Substitutions in an antibody Fv modelled against ParE

The target is plasmid stabilization system protein ParE, from an unclassified Flavobterium: MEKNLKVVWTDTAKNHLKTIFNYYKEKSIQGANNIKSEILGTTKNIHFREQYQRDEIEPEYRRIIVRDYKILYFVKDEVIYISKIFSTKRNL

The starting binder is an antibody Fv: VH: QVQLVQSGAEVKKPGASVKLSCKASGFTLRSSDISWVRQAPGQGLEWMGEIFSKRGKTNYAQKFQGRVTITADTSTSTAYMELSSLRSEDTAVYYCARENFLFSSGSSGVQALTLDSWGQGTLVTVSS VL: DIQMTQSPSSLSASVGDKVTITCHASQGISDDLAWYQQKPGKAPKPLIYAASNLQSGVPSRFSGGGSGADYTLTISSLQPEDFATYYCQQYYNDPLTFGQGTKVEIK

Predicted complex (target, then binder):
Amino acid sequence: MEKNLKVVWTDTAKNHLKTIFNYYKEKSIQGANNIKSEILGTTKNIHFREQYQRDEIEPEYRRIIVRDYKILYFVKDEVIYISKIFSTKRNL
Amino acid sequence: QVQLVQSGAEVKKPGASVKLSCKASGFTLRSSDISWVRQAPGQGLEWMGEIFSKRGKTNYAQKFQGRVTITADTSTSTAYMELSSLRSEDTAVYYCARENFLFSSGSSGVQALTLDSWGQGTLVTVSS
Amino acid sequence: DIQMTQSPSSLSASVGDKVTITCHASQGISDDLAWYQQKPGKAPKPLIYAASNLQSGVPSRFSGGGSGADYTLTISSLQPEDFATYYCQQYYNDPLTFGQGTKVEIK
């Protein structure tokens, strides 16, 4: 009964995906397309505001794990905003 | 304001080499990939290879492996393509093009890699 | 390497005609397909990305379709400025490859 919320990407998240894509593309375009499709497929399947748990570090966001990447989103005005994507294995 | 400006036409004899330049402006070459594509007279487009400008890694079409060298100098914002052991079949217009990752503004989540900005082309003529 | 085969190689059409160009990939490419327009003496210009999405500034008379290995470019009402050569290009696997081109000429 509840309608799926629209998913919108922030400019920051778009740039993060571009950086990730380019990192894999240096190895092969097929590898880059695979991670791109996995991230895009995961974000397309966000339909509801509380579908995923809150991020432990930044609790204003909800988080999804794809491989070693964390995808952060929040909901505003019934729109899901994909806000950040970053590696969980770097500089920690 | 993205622009790629290529070096001028070249006439070469068989067996020689040619090195073409492609000067970038309106974007950061270090963060971009550059493809080289050629087109023989009256023929279609043929992808030759690319450089990932940040680390200088290259990827060449098998047909050109061993004859082509693609480089980038990020300090001068210029990419280069050198083709050696020229033959008459190498007579073509040679293009550089920026690879770009696009998001659709009208559809969330649609993304593509395209050659979104092309240089004007450089005619290389190989004749005896 | 993924071979891209366009049909037809050339066609003649009049202003106002509907034109359809097909592109066949030697394997499925998951909509990782672009279309380019090239006029004589000019560099190619991107039209369509991801099989069906218009590049910014491209007129709505252009559309892309298809899936898997078989794709189309359609011009719904041909205009004088649309007489050009059209190329499909896959970016699914290395190396990047183009179709051989389709020349659209005035009848």
């Amino acid at each position: 009964m509840e309608k799926n919320l629209k998913v919108v990407w922030t400019d920051t998240a778009k740039n993060h995906l571009k950086t990730i894509f380019n990192y894999y593309k240096e190895k092969s375009i097929q590898g880059a397309n695979n991670i791109k499709s996995e991230i895009l497929g995961t974000t397309k399947n966000i339909h509801f505001r509380e579908q995923y748990q809150r991020d432990e570090i930044e609790p204003e966001y909800r988080r999804i794990i794809v491989r070693d990447y964390k995808i952060l989103y929040f909901v505003k005005d019934e729109v899901i905003y994909i806000s950040k994507i970053f590696s969980t294995k770097r500089n920690l | 304001q993205v622009q790629l400006v290529q070096s001028g036409a070249e006439v070469k004899k068989p067996g020689a080499s040619v090195k073409l330049s492609c000067k970038a402006s309106g974007f950061t070459l270090r963060s971009s990939d550059i493809s080289w594509v050629r087109q023989a007279p009256g023929q279609g487009l043929e992808w030759m290879g690319e450089i990932f400008s940040k680390r200088g890694k290259t990827n060449y079409a098998q047909k050109f492996q061993g004859r082509v060298t693609i480089t980038a100098d990020t300090s001068t914002s210029t990419a280069y393509m050198e083709l050696s052991s020229l033959r008459s079949e190498d007579t073509a217009v040679y293009y550089c093009a920026r690879e770009n990752f696009l998001f659709s503004s009208g559809s969330s989540g649609v993304q593509a890699l395209t050659l979104d900005s092309w240089g004007q082309g450089t005619l290389v003529t190989v004749s005896s | 390497d993924i071979q891209m085969t366009q049909s037809p190689s050339s066609l003649s059409a009049s202003v106002g005609d509907k034109v359809t160009i097909t592109c066949h990939a030697s394997q499925g490419i998951s909509d990782d397909l672009a279309w380019y327009q090239q006029k004589p003496g000019k560099a190619p210009k991107p039209l369509i990305y991801a099989a069906s999405n218009l590049q910014s500034g491209v007129p709505s008379r252009f559309s892309g379709g298809g899936s898997g290995a078989d794709y189309t470019l359609t011009i719904s009402s041909l205009q004088p400025e649309d007489f050009a050569t059209y190329y499909c290009q896959q970016y699914y696997n290395d190396p990047l490859t183009f179709g051989q081109g389709t020349k659209v000429e005035i009848k």

Numbering is sequential along each chain. All structures and effects here are computed predictions, with no binding measurements behind them.

The site is mostly helical and rich in lysine. Target K25 forms salt bridges with heavy-chain D33, E50 and E99, while target E26 meets heavy-chain F52, R55 and K57. In the CDR-H3 loop, heavy-chain F101, F103 and L113 cover a hydrophobic patch that includes target W9, L17 and F21. The light chain engages target I29, Q30, N33 and K36.

Round 1 makes the light-chain substitution D32N in CDR-L1, and predicted binding is improved. The aspartate's salt bridge with target K36 becomes a hydrogen bond from the similarly sized but neutral asparagine, and light-chain Y92 gains packing against target Q30. This lysine apparently does not need a charged partner here. The variant becomes the running best.

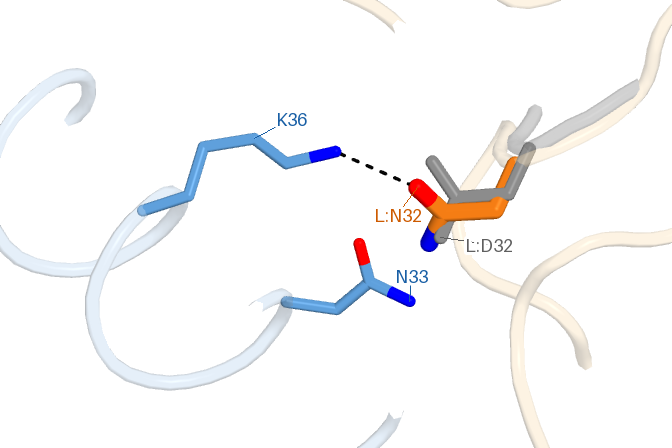
Light-chain D32N is shown with the old side chain in gray, the new one in orange, and target N33 and K36 in blue. In every panel, a dashed line is a polar contact in that particular model; a bond that most other predictions lack is treated as absent in the text.

Round 2 tries heavy-chain S104E in CDR-H3, and computed binding stays about level. Serine only grazes target K14, and so does glutamate. The longer, acidic side chain could in principle pair with the lysine, but no salt bridge appears. The running best keeps its serine.

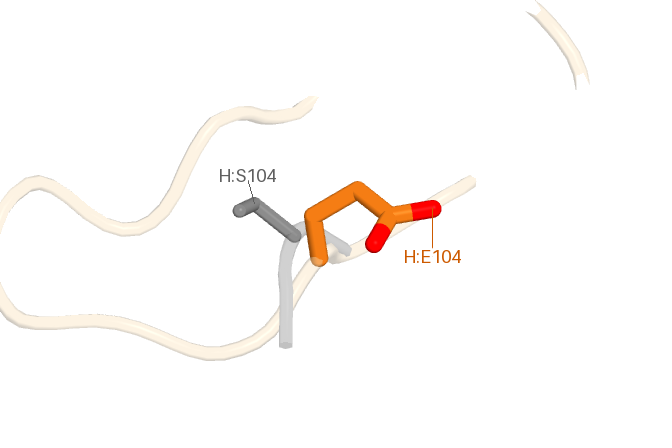
Heavy-chain S104E is shown, with no target residue near enough to draw.

In round 3, light-chain Y91G in CDR-L3 leaves predicted binding essentially unchanged. Tyrosine makes a backbone hydrogen bond to target N33, which glycine preserves, and light-chain Y92 adds packing on that same target residue. Removing a whole ring at so little cost suggests that it contributes little. The substitution is not kept.

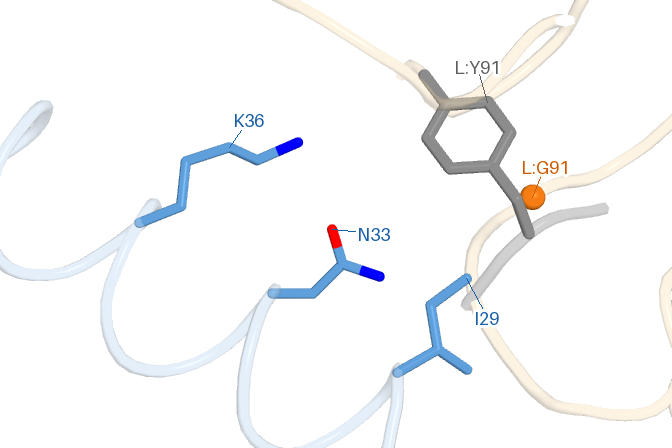
Light-chain Y91G is shown with target I29, N33 and K36.

Round 4 tests light-chain Y91W at the same position, and the modelled interaction gets stronger. The backbone hydrogen bond to target N33 persists, and both the tryptophan and light-chain L96 now rest against target I29. The larger ring plausibly reaches hydrophobic surface that neither tyrosine nor glycine covers. Y91W joins the running best.

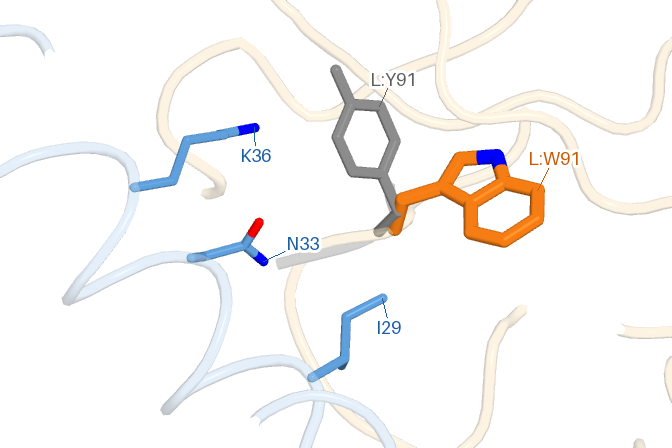
Light-chain Y91W appears beside target I29, N33 and K36.

With light-chain N93Y in round 5, computed binding is about the same. Both side chains at this CDR-L3 position lie against target Q30. Light-chain Y92 gains packing on target N33, while light-chain L96 loses it on target I29, so the two changes may offset each other. The running best stays as it is.

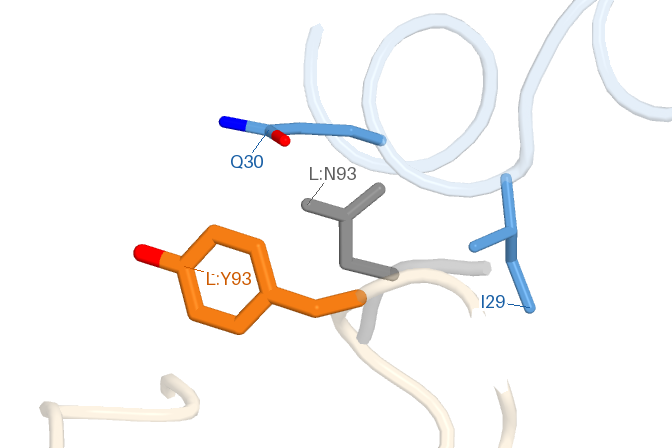
Light-chain N93Y is shown with target I29 and Q30.

Round 6 puts heavy-chain A112F into CDR-H3, with no clear change in predicted binding. Phenylalanine, like alanine, only brushes target K36, and heavy-chain F101 loses its packing on that lysine. The extra hydrophobic bulk seems to find nothing useful to cover, and it is not carried forward.

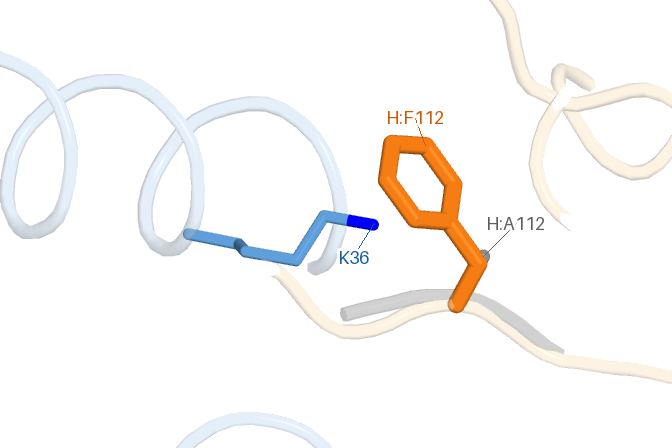
Heavy-chain A112F is drawn with target K36.

Round 7 combines heavy-chain D33R in CDR-H1 with heavy-chain F52Y in CDR-H2, and computed binding goes down sharply. In the running best, D33 forms a salt bridge with target K25, and F52 lies against target K25 and E26. The variant cannot be placed reliably, so its contacts are unknown. A positive arginine facing a lysine is a likely problem, but its effect cannot be separated from the tyrosine's. Both are discarded.

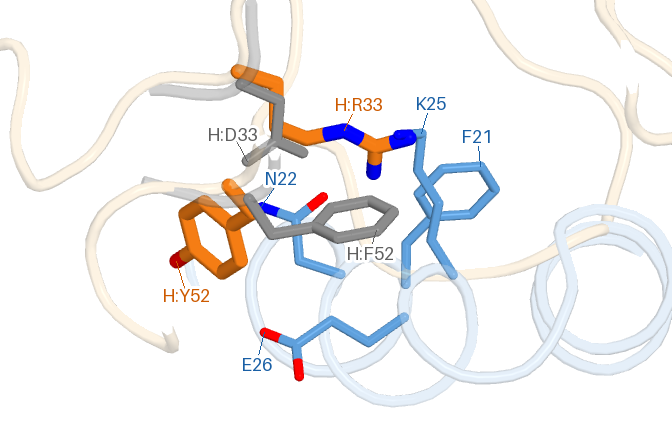
Heavy-chain D33R and F52Y are laid onto the earlier design's pose, with target F21, N22, K25 and E26.

Round 8 pairs heavy-chain F52Y with heavy-chain F103Q in CDR-H3, and this is predicted to impair binding severely. Beforehand, F52 contacts target K25 and E26, and F103 rests on target K14. Afterwards, no dependable binding arrangement emerges. Glutamine gives up an aromatic surface suited to the lysine's hydrocarbon stem, while tyrosine adds a hydroxyl that may be hard to accommodate. Either or both could be responsible, and neither is kept.

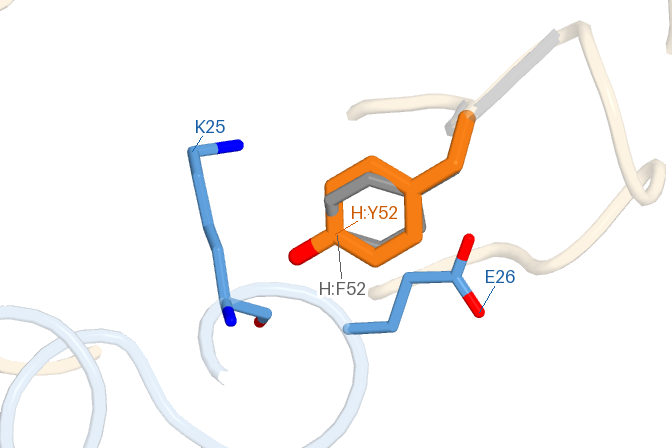
Heavy-chain F52Y is laid onto the earlier design's pose, with target K25 and E26.

In round 9, heavy-chain F52R is tested alone, and the modelled interaction gets much weaker. Where phenylalanine packs along target K25 and E26, the arginine variant has no trustworthy placement. Arginine might look like a partner for target E26, but it removes the ring and brings positive charge near target K25, which may explain the loss. Phenylalanine stays.

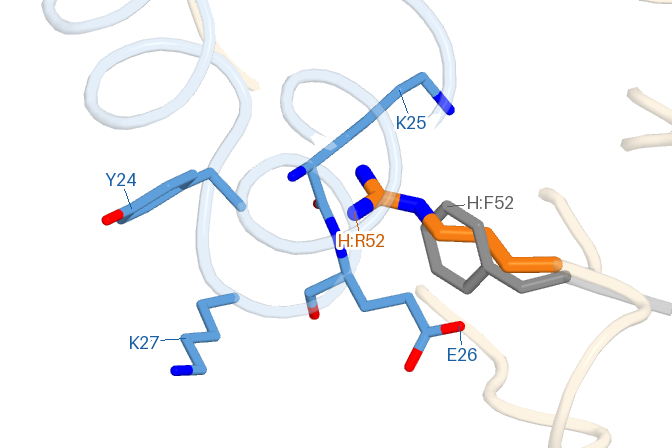
Heavy-chain F52R is overlaid on the earlier design's pose, with target Y24, K25, E26 and K27.

Round 10 introduces heavy-chain S108D in CDR-H3, and computed binding goes up. Serine lightly touches target V7 and W9, whereas aspartate makes no consistent target contact, so the contacts do not explain the gain. Longer-range attraction to this lysine-rich surface, perhaps to target K6, is one possibility. S108D enters the running best.

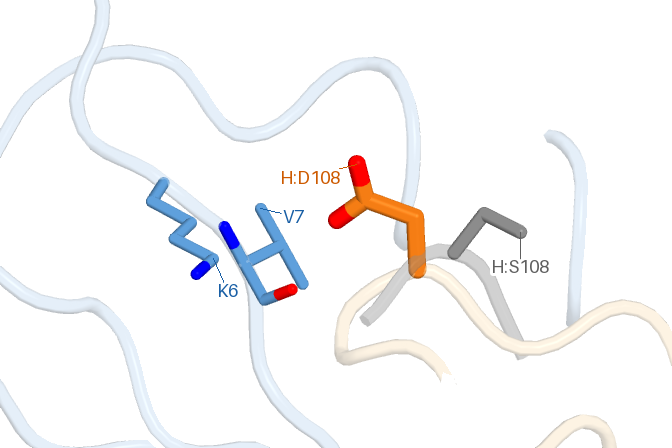
Heavy-chain S108D is shown with target K6 and V7.

Heavy-chain L113R follows in round 11, and predicted binding is greatly reduced. This CDR-H3 leucine nestles against target F21, K25 and I29, and with arginine the model finds no convincing complex. A long, charged side chain probably fits poorly on a hydrophobic patch, especially beside a lysine. The running best retains leucine.

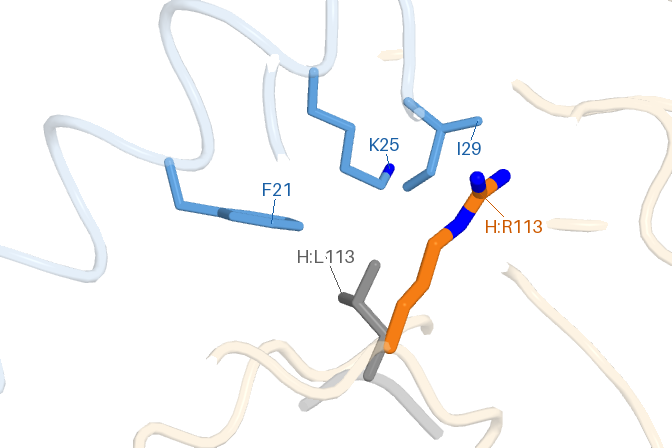
Heavy-chain L113R is overlaid on the earlier design's pose, with target F21, K25 and I29.

Round 12 makes light-chain L96I in CDR-L3, and the modelled interaction gets weaker. Leucine packs against target I29, but isoleucine holds no stable contact. New packing by heavy-chain F103 on target L17, and by heavy-chain Q111 on target K36 and L40, does not rescue the variant. Isoleucine branches closer to the backbone, so shape may matter here as well as hydrophobicity. The substitution is dropped.

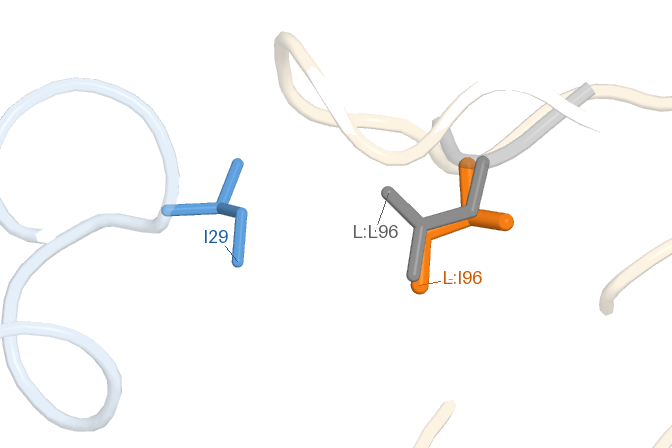
Light-chain L96I appears with target I29.

In round 13, heavy-chain Q111P in CDR-H3 is predicted to improve binding. Proline keeps the backbone hydrogen bond to target K36 and trades the glutamine's packing on target L17 for packing on target L40. Heavy-chain F103 meanwhile takes up contact with target L17. Proline's nonpolar ring suits a leucine neighbour and may also steady the loop. It is carried forward.

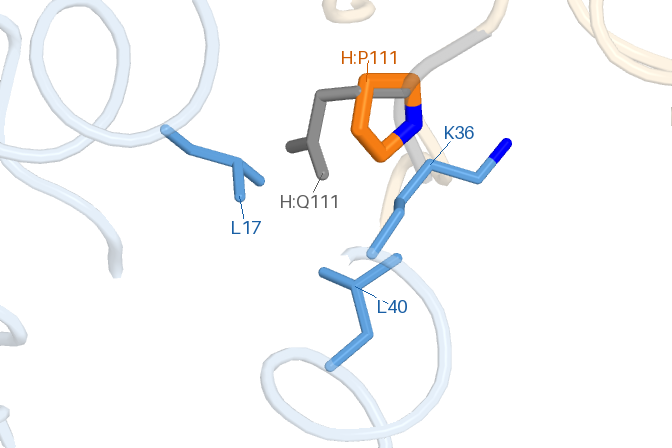
Heavy-chain Q111P is shown with target L17, K36 and L40.

Round 14 combines heavy-chain A112G with light-chain N93D, and predicted binding is improved. Glycine, like alanine, scarcely reaches target K36. Aspartate keeps the packing on target Q30 but loses the hydrogen bond that asparagine makes to it in the running best. Elsewhere, heavy-chain S104 gains a backbone hydrogen bond to target K14. A loop adjustment or the added negative charge could help, but neither substitution is tested alone. Both join the running best.

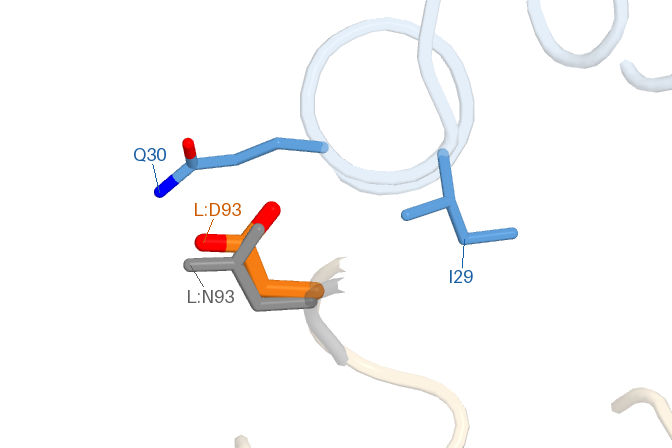
Light-chain N93D is drawn with target I29 and Q30.

Round 15 tries heavy-chain R55K in CDR-H2, and computed binding holds roughly steady. Arginine's salt bridge with target E26 gives way to a glancing contact from lysine. That bridge appears dispensable, at least while the position stays positively charged. The running best keeps arginine.

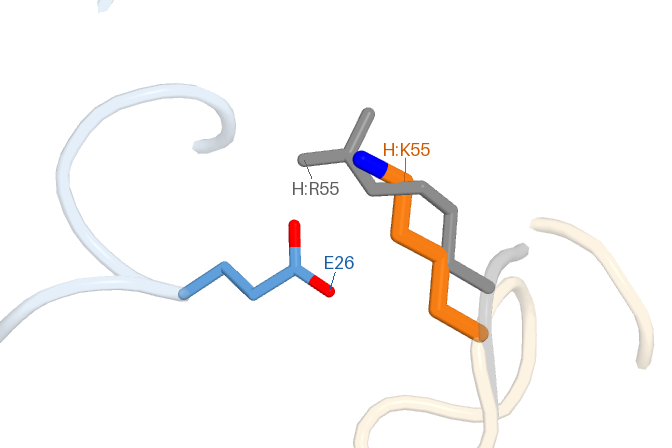
Heavy-chain R55K is shown with target E26.

The best design overall is the one from round 14: VH: QVQLVQSGAEVKKPGASVKLSCKASGFTLRSSDISWVRQAPGQGLEWMGEIFSKRGKTNYAQKFQGRVTITADTSTSTAYMELSSLRSEDTAVYYCARENFLFSSGSDGVPGLTLDSWGQGTLVTVSS VL: DIQMTQSPSSLSASVGDKVTITCHASQGISDNLAWYQQKPGKAPKPLIYAASNLQSGVPSRFSGGGSGADYTLTISSLQPEDFATYYCQQWYDDPLTFGQGTKVEIK

It carries light-chain D32N, Y91W and N93D with heavy-chain S108D, Q111P and A112G. Its predicted binding is much better than the starting design's, and its interface is modelled with confidence.

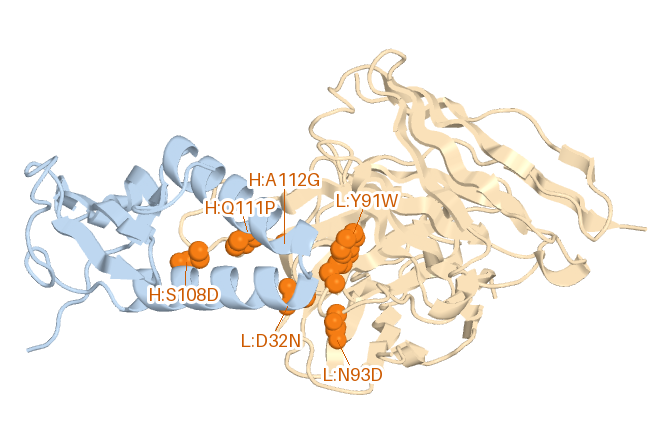
The whole final complex is shown with the target in pale blue, the binder in pale orange, and side chains that differ from the start as orange spheres.

Against this face of ParE, the predictions favor acidic side chains around target K25, supplied by heavy-chain D33, E50 and E99, together with nonpolar packing nearby. Heavy-chain F52 lies along target K25 and E26, heavy-chain L113 covers target F21 and K25, and the rings of heavy-chain F101 and F103 cover the patch around target L17. The evidence is most direct for F52 and L113, where arginine alone greatly reduces predicted binding. Heavy-chain D33 and F103 are changed only alongside F52Y, so keeping all three original residues is the cautious reading.

On the light chain, the predictions favor a neutral amide at 32 facing target K36, and backbone hydrogen bonds from 91 and 92 to target N33. They prefer tryptophan at light-chain 91 and leucine over isoleucine at 96, although packing of these two on target I29 is not evident in the final model. In the heavy-chain CDR-H3 they favor proline at 111 and aspartate at 108, plus glycine at 112 when paired with light-chain D93. Larger side chains at heavy-chain 104 and 112 or light-chain 93 bring no computed benefit. The main things to avoid are new positive charge near target K25 and the loss of the nonpolar side chains packed around it.